The starting design was a 125-residue nanobody, modelled against a bacterial [ribosomal protein bS18]-alanine N-acetyltransferase, with its CDR2 and CDR3 loops lying across a strand near the target's N-terminus.

Target sequence: MELITGVRPMIGKDIEEVARLERVCFSEYWSENLIRSGLDSRLDTYFVYQDHDRILGYSIIRVLADEGEIQRIAVYPNYRRQGIARKLMDAMVSFSKTRGVRAIALEVRESNEGARKLYESYGFRQEAVRKGYYHSPQEDAVIMWNREI

Starting nanobody: QVQLQESGGGLVQAGGSLRLSCAASGRTSSLEQYGWFRKAPGKEREFVAAIYPLFNFAYYADSVKGRFAFSRDNAKNTVYLQMNSLKPEDTAVYYCVAGREYTPDPDDPSEYDYWGQGTQVTVSS

Predicted starting complex, target first:
Amino acid sequence: MELITGVRPMIGKDIEEVARLERVCFSEYWSENLIRSGLDSRLDTYFVYQDHDRILGYSIIRVLADEGEIQRIAVYPNYRRQGIARKLMDAMVSFSKTRGVRAIALEVRESNEGARKLYESYGFRQEAVRKGYYHSPQEDAVIMWNREI
Amino acid sequence: QVQLQESGGGLVQAGGSLRLSCAASGRTSSLEQYGWFRKAPGKEREFVAAIYPLFNFAYYADSVKGRFAFSRDNAKNTVYLQMNSLKPEDTAVYYCVAGREYTPDPDDPSEYDYWGQGTQVTVSS
């Protein structure tokens, strides 16, 4: 079995490819070492979207007790608007339900209207703002919750 | 808490096929990952395949990709390893394994909580 399409758990062999995705997607990208450390964490679960032999997106959810926190979602820019982020969201929600999670939180740049609409379609609602949370450029974060997982 | 019982091993000619079964019993609802390892005489244990049941996704060692297929029957708490195009170098005792937590390191035998007793597969030339 050589080729797959869909979301799966991230494994150690994926780290280099995910680090490349990070450098494309974020000005403050995570290093390979940081990704490796997170992959070993018992609180964090990493997912990749694989299309044949390529990783086109990834995401991370942290679960503590009955709450989840989405730590990261990234999709290559040229592959956005093809449903990949939704598939990653679906996987994180399904995983959270198997863990007894009842509520999920995330932070998103205030200006990121596309991501905010995606999260709203998953039942997330704005509950707070953290001023100056993001850098490069500096920007407020919107804190969103889905409390009915 | 969990017991794993392999079956389906045997003697087969090179190029032939076998299907291994692994029946899980006990507190099987706690299992989040299954796998297969093998041990050949004079060699260390070698990873063969793992399945992540939540995603119905299987991961294979390079030496068996395209020849082996891993599957699971949720109703019977049984996993299967379909082995096609068998080669003499596939000769080994095959162990079913399972874990209570999935792991990013499916090829590390220390990541699995439960081990079966093994079933012998012999491939003659």

Numbering ran sequentially along each chain, without an antibody scheme. In CDR2, binder Phe55 rested on target Val7, Arg8, Pro9 and Phe47, flanked by binder Tyr52, Leu54, Phe57 and Tyr59. In CDR3, binder Tyr102, Pro104 and Pro106 lay along the stretch from target Pro9 to Gly12. Binder Glu32 and Glu101 formed salt bridges with target Arg99 and Arg42, respectively. Every structure was predicted, and every effect came from a computed assessment of the interface rather than a measurement.

The first candidate, with valine in place of Phe55 and leucine in place of Pro104, was predicted to bind more weakly. Besides losing the CDR2 ring, it replaced a proline that had touched target Leu39 and formed a backbone hydrogen bond with target Gly12. The complex could not be modelled reliably, so the new contacts were unknown.

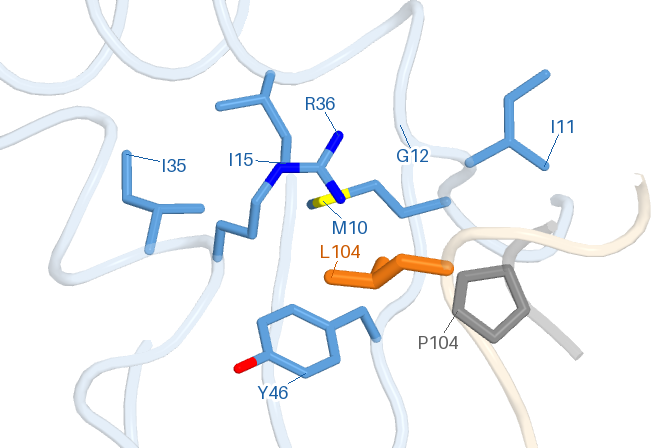
Leucine in place of binder Pro104 near target Ile11, Gly12 and Ile35, with the old side chain gray, the new one orange and target residues blue. Each close-up shows one of several predicted models, with close polar atoms joined by dashes; the discussion ignores those that don't recur across predictions.

Valine in place of Phe55, on its own, gave a large predicted loss. No dependable pose emerged, but a short, branched side chain probably could not span target Val7, Arg8, Pro9 and Phe47 as the ring had. The milder loss when binder Leu104 was also present had no explanation in the contacts.

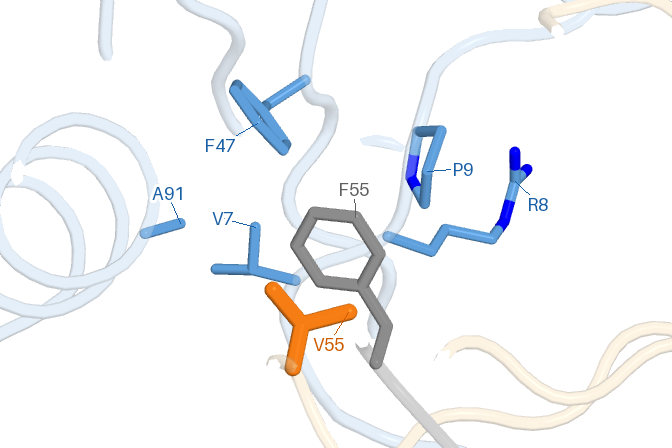
Valine in place of binder Phe55, beside target Val7, Arg8, Pro9 and Phe47.

With glycine in place of Tyr102 and threonine in place of Pro106, predicted affinity decreased sharply. The original residues had covered target Pro9 and Ile11, respectively, and the variant's placement was uncertain. Adding a glycine while removing a proline may have loosened CDR3 as well as reducing its nonpolar surface.

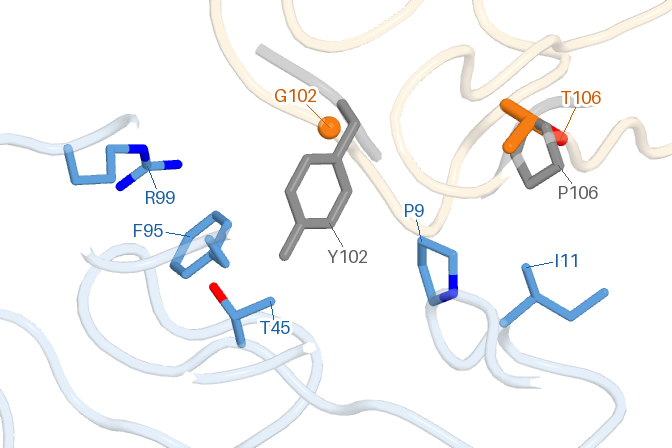
Glycine in place of binder Tyr102 and threonine in place of Pro106, near target Pro9, Ile11 and Phe95.

Tryptophan in place of Phe55 together with lysine in place of Phe57 brought a large predicted loss. Binder Phe57 had leaned on target Ile4 and Arg8. Lysine there might have been repelled by the arginine, and tryptophan might have crowded the patch around target Pro9, but no trustworthy pose was available to distinguish these possibilities.

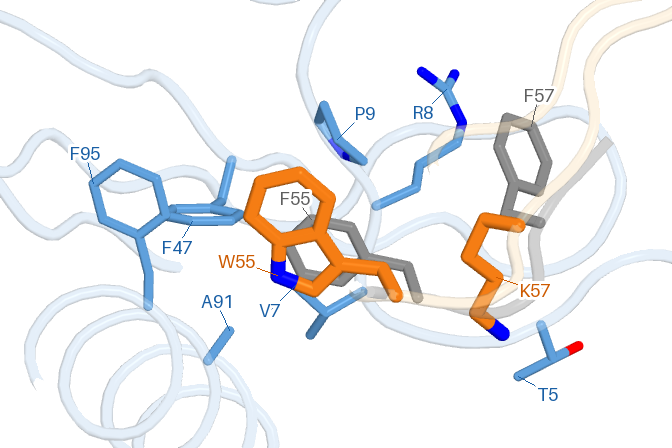
Tryptophan in place of binder Phe55 and lysine in place of Phe57, near target Val7, Arg8, Pro9 and Phe47.

A candidate with proline in place of Phe55 was predicted to bind more weakly. Its position on the target was unresolved. Proline, like valine, offers much less reach than phenylalanine, which suggested that nonpolar character alone was not enough to engage target Pro9 and Phe47.

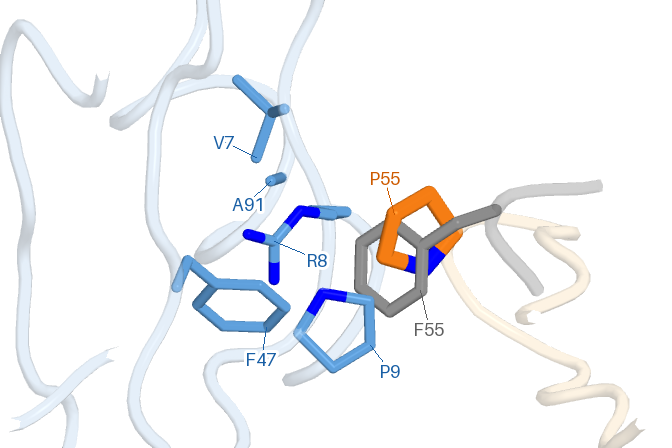
Proline in place of binder Phe55, beside target Val7, Pro9 and Phe47.

Predicted affinity decreased steeply with valine in place of Tyr52 and methionine in place of Ala58. The tyrosine had lain against target Pro9 and Ile11, whereas the alanine had only grazed target Met1. Either lost aromatic packing or added bulk within CDR2 could have been responsible, and the model was too uncertain to show which.

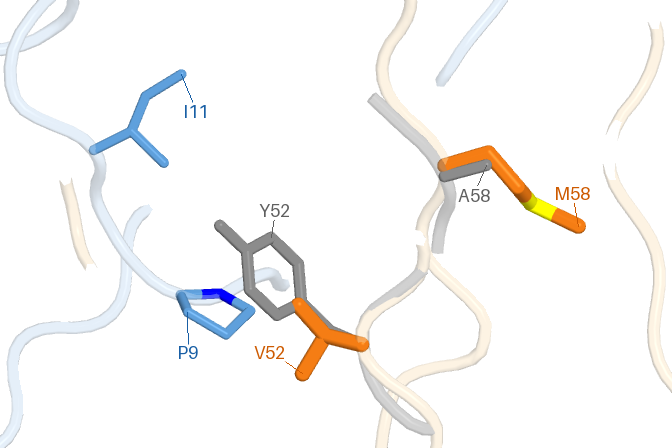
Valine in place of binder Tyr52 and methionine in place of Ala58, with target Pro9 and Ile11.

Alanine in place of Leu54, combined with arginine in place of Pro106, produced a large predicted loss. Both original residues had met hydrophobic partners, target Phe95 and Ile11 respectively. No reliable complex was obtained, but alanine plausibly fell short of the ring, while arginine would have brought positive charge near target Lys13.

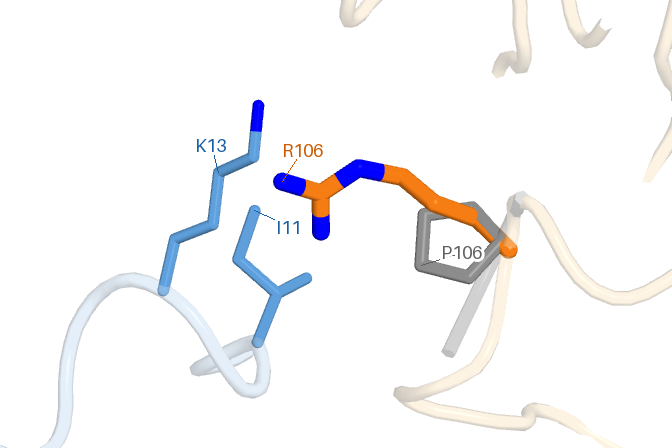
Arginine in place of binder Pro106, laid onto the earlier design's pose beside target Ile11 and Lys13.

Serine in place of Tyr102 left predicted affinity about unchanged. The tyrosine's contact with target Pro9 disappeared, serine found no lasting partner, and binder Phe55 lost its packing on target Arg8. The ring at binder position 102 therefore seemed dispensable here, hinting that the earlier loss with Gly102 and Thr106 involved more than its removal. The substitution was not kept.

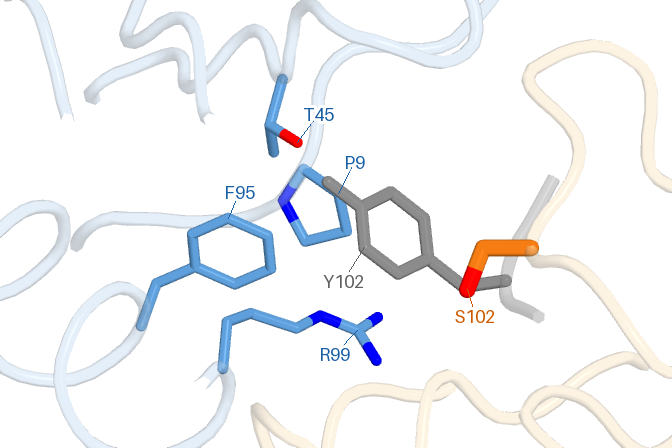
Serine in place of binder Tyr102, near target Pro9, Thr45, Phe95 and Arg99.

With isoleucine in place of Leu54 and alanine in place of Pro104, the nanobody was predicted to bind more weakly. Isoleucine branches closer to the backbone and may have fitted target Phe95 less well. Alanine could in principle retain the backbone hydrogen bond to target Gly12, but lacks the rigid ring that had met target Leu39. The uncertain pose left both explanations open.

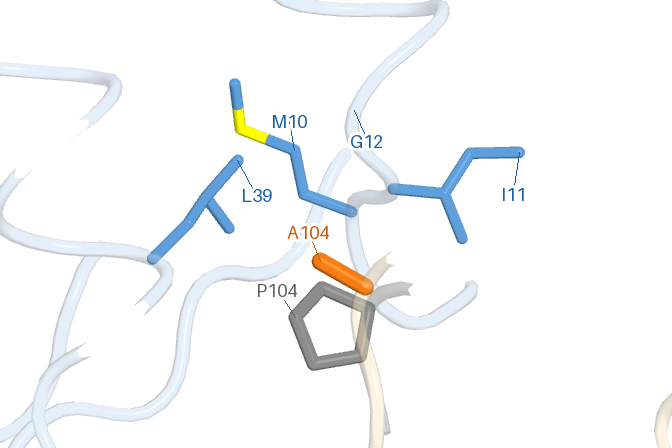
Alanine in place of binder Pro104, beside target Ile11, Gly12 and Leu39.

Tyrosine in place of Phe57, again with alanine in place of Pro104, resulted in a predicted loss. The tyrosine added a hydroxyl to a ring that had rested on target Ile4 and Arg8, though its own contacts could not be established. Sharing binder Ala104 with the preceding candidate cast suspicion on that residue, but it was never tested alone.

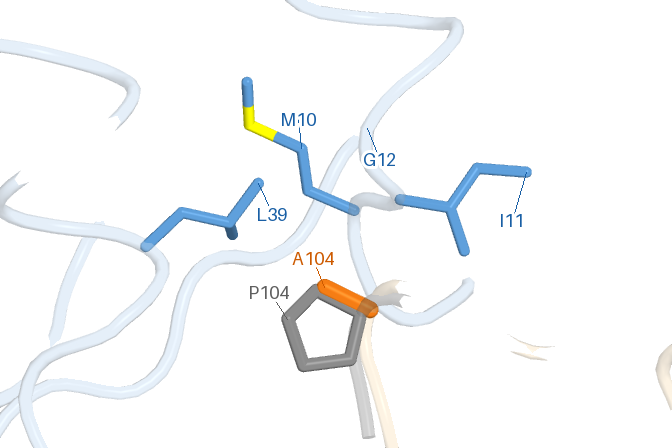
Alanine in place of binder Pro104, with target Met10, Ile11, Gly12 and Leu39.

The candidate with tyrosine in place of Phe55 and proline in place of Phe57 was predicted to bind far more weakly. It settled into no credible pose. A hydroxyl may have been costly to bury near target Val7 and Phe47, while proline removed the ring beside target Arg8 and may have distorted CDR2. The starting design remained the running best.

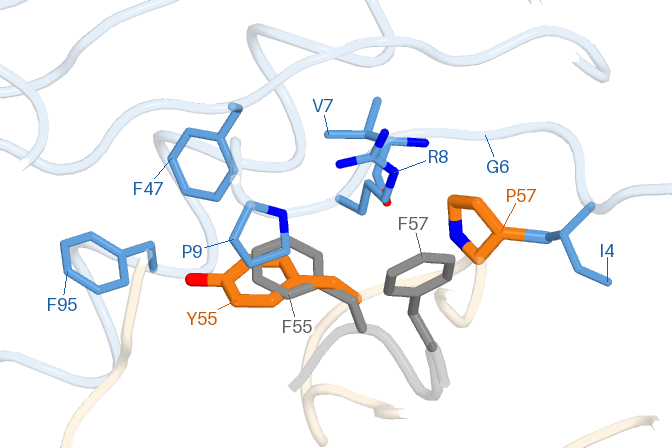
Tyrosine in place of binder Phe55 and proline in place of Phe57, near target Ile4, Val7, Arg8 and Phe47.

Glycine in place of Ala58 and proline in place of Glu101 gave a predicted gain, and both entered the running best. Glycine made no consistent target contact, and proline only brushed target Arg99, giving up the glutamate's salt bridge to target Arg42. Binder Arg100 now hydrogen-bonded to the backbone of target Asp40 and packed against target Arg42 despite their like charges, while binder Tyr52 lost contact with target Ile11. A change in loop shape may have outweighed the lost contacts, although neither substitution could be credited separately.

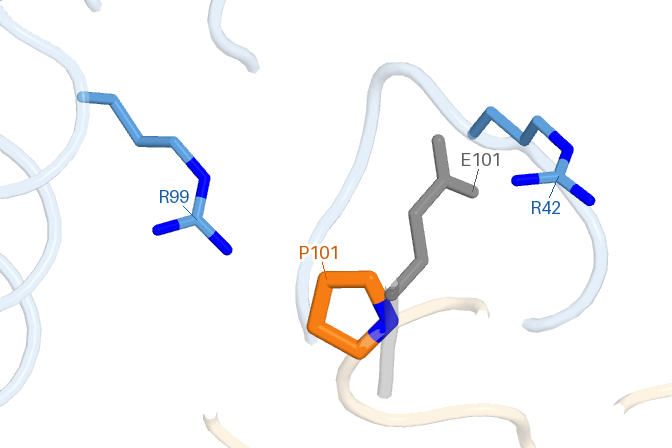
Proline in place of binder Glu101, near target Arg42 and Arg99.

On that background, aspartate in place of Tyr52 and tryptophan in place of Phe57 decreased predicted affinity. Aspartate still touched target Pro9, and tryptophan extended the old contacts with target Ile4 and Arg8 to Thr5, Gly6 and Gln50. Neighbouring CDR2 residues gained packing too. However, the salt bridge from binder Glu32 to target Arg99 vanished, as did the hydrogen bonds from binder Tyr59 to target Lys13 and from binder Arg100 to target Asp40. The added packing apparently did not repay those losses or the cost of a charge against a nonpolar proline, and neither substitution was retained.

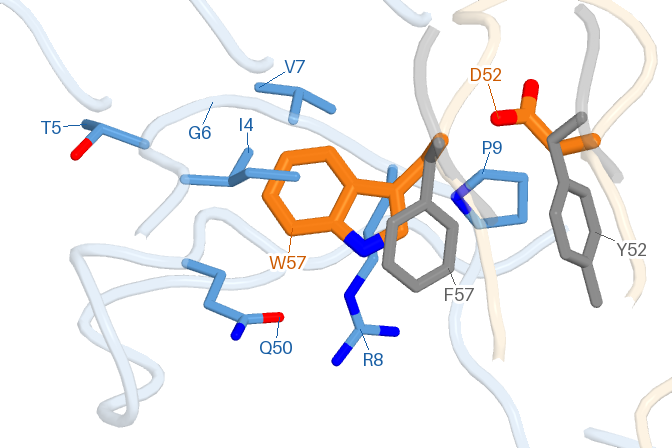
Tryptophan in place of binder Phe57 and aspartate in place of Tyr52, near target Ile4, Arg8, Pro9 and Gln50.

A large predicted loss followed from phenylalanine in place of Glu32 and isoleucine in place of Phe57. Phenylalanine could not supply the salt bridge to target Arg99, and isoleucine lacked a flat face to lay against target Arg8. Either could have mattered, but the binding geometry was unresolved.

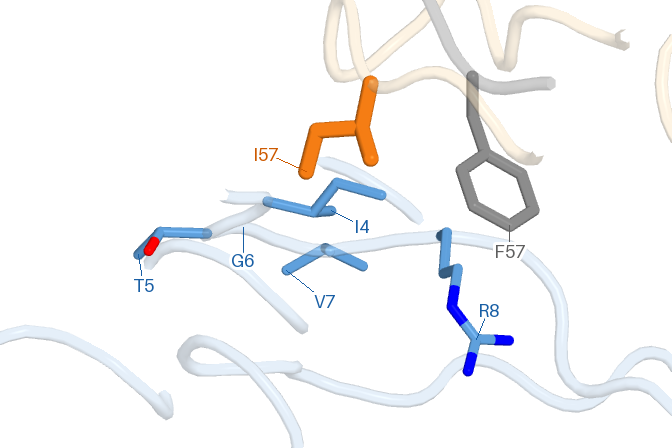
Isoleucine in place of binder Phe57, along target Ile4 to Arg8.

With isoleucine in place of Gly99, the nanobody was predicted to bind much more tightly and became the running best. Neither residue at this binder position made steady contact with the target. Elsewhere, binder Leu54 gained packing on target Ser94 and Phe95, and binder Arg100 no longer held its charge close to target Arg42, although the hydrogen bonds to target Lys13 and Asp40 were lost. The effect seemed indirect, perhaps because a branched side chain restrained the base of CDR3 where glycine had left it flexible.

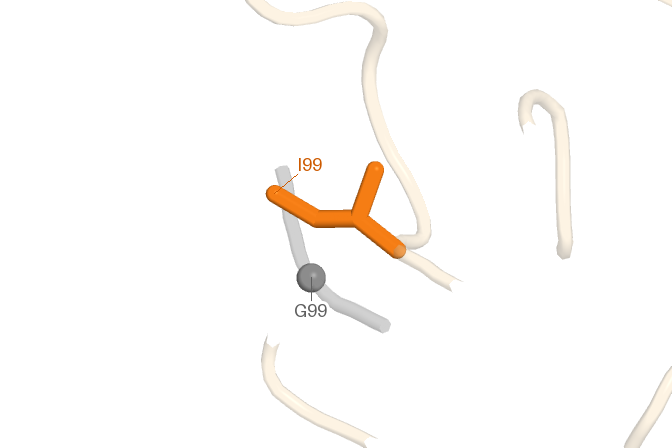
Isoleucine in place of binder Gly99, with no target residue close enough to be drawn.

Arginine in place of Pro101 and phenylalanine in place of Tyr102 increased predicted affinity, and both were kept. Phenylalanine lay against target Pro9, Thr45 and Phe95, just as tyrosine had in the running best, so dropping the hydroxyl may have suited this largely nonpolar patch. Where proline had skimmed target Arg99, arginine sat near the like charge of target Arg42. The contacts thus did not clearly explain the gain or assign it to either substitution.

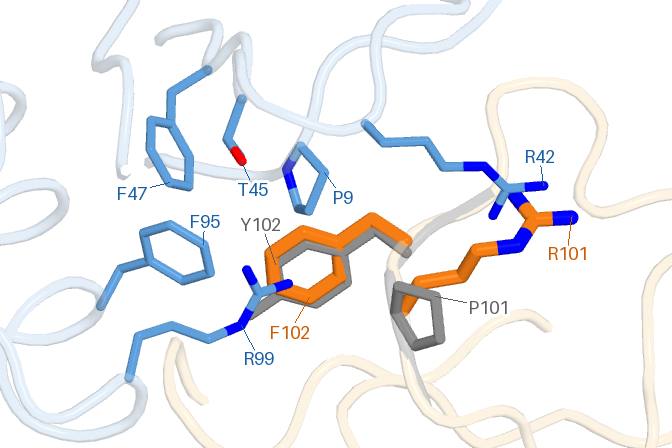
Phenylalanine in place of binder Tyr102 and arginine in place of Pro101, near target Pro9, Arg42, Thr45 and Phe95.

That candidate was the best overall. It carried Gly58, Ile99, Arg101 and Phe102, had a confidently modelled interface, and was predicted to bind far more tightly than the starting design.

Final nanobody: QVQLQESGGGLVQAGGSLRLSCAASGRTSSLEQYGWFRKAPGKEREFVAAIYPLFNFGYYADSVKGRFAFSRDNAKNTVYLQMNSLKPEDTAVYYCVAIRRFTPDPDDPSEYDYWGQGTQVTVSS

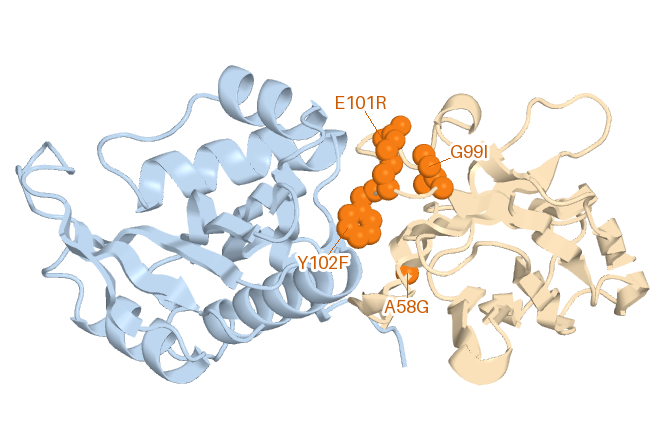
The whole final complex, with the target pale blue, the binder pale orange and the side chains that differ from the start as orange spheres.

Taken together, the predictions favored aromatic and nonpolar coverage of target Arg8, Pro9, Ile11, Phe47 and Phe95. Binder Tyr52, Leu54, Phe55, Phe57 and Tyr59 supplied much of it, with the clearest evidence for phenylalanine at position 55. In CDR3, they favored keeping Pro104 against target Gly12 and Leu39 and Pro106 against target Ile11, although these prolines were changed only alongside other residues. Binder position 102 was more tolerant, and isoleucine was strongly preferred to glycine at binder position 99, apparently as support for the loop. Acidic binder residues complemented the packing, with Glu32 paired to target Arg99 and Asp107 to target Lys13, whereas the salt bridge to target Arg42 was expendable. The predictions argued against shrinking binder Phe55 and, less directly, against putting charges or prolines where the CDR2 rings sat, or accepting extra packing at the expense of established polar contacts.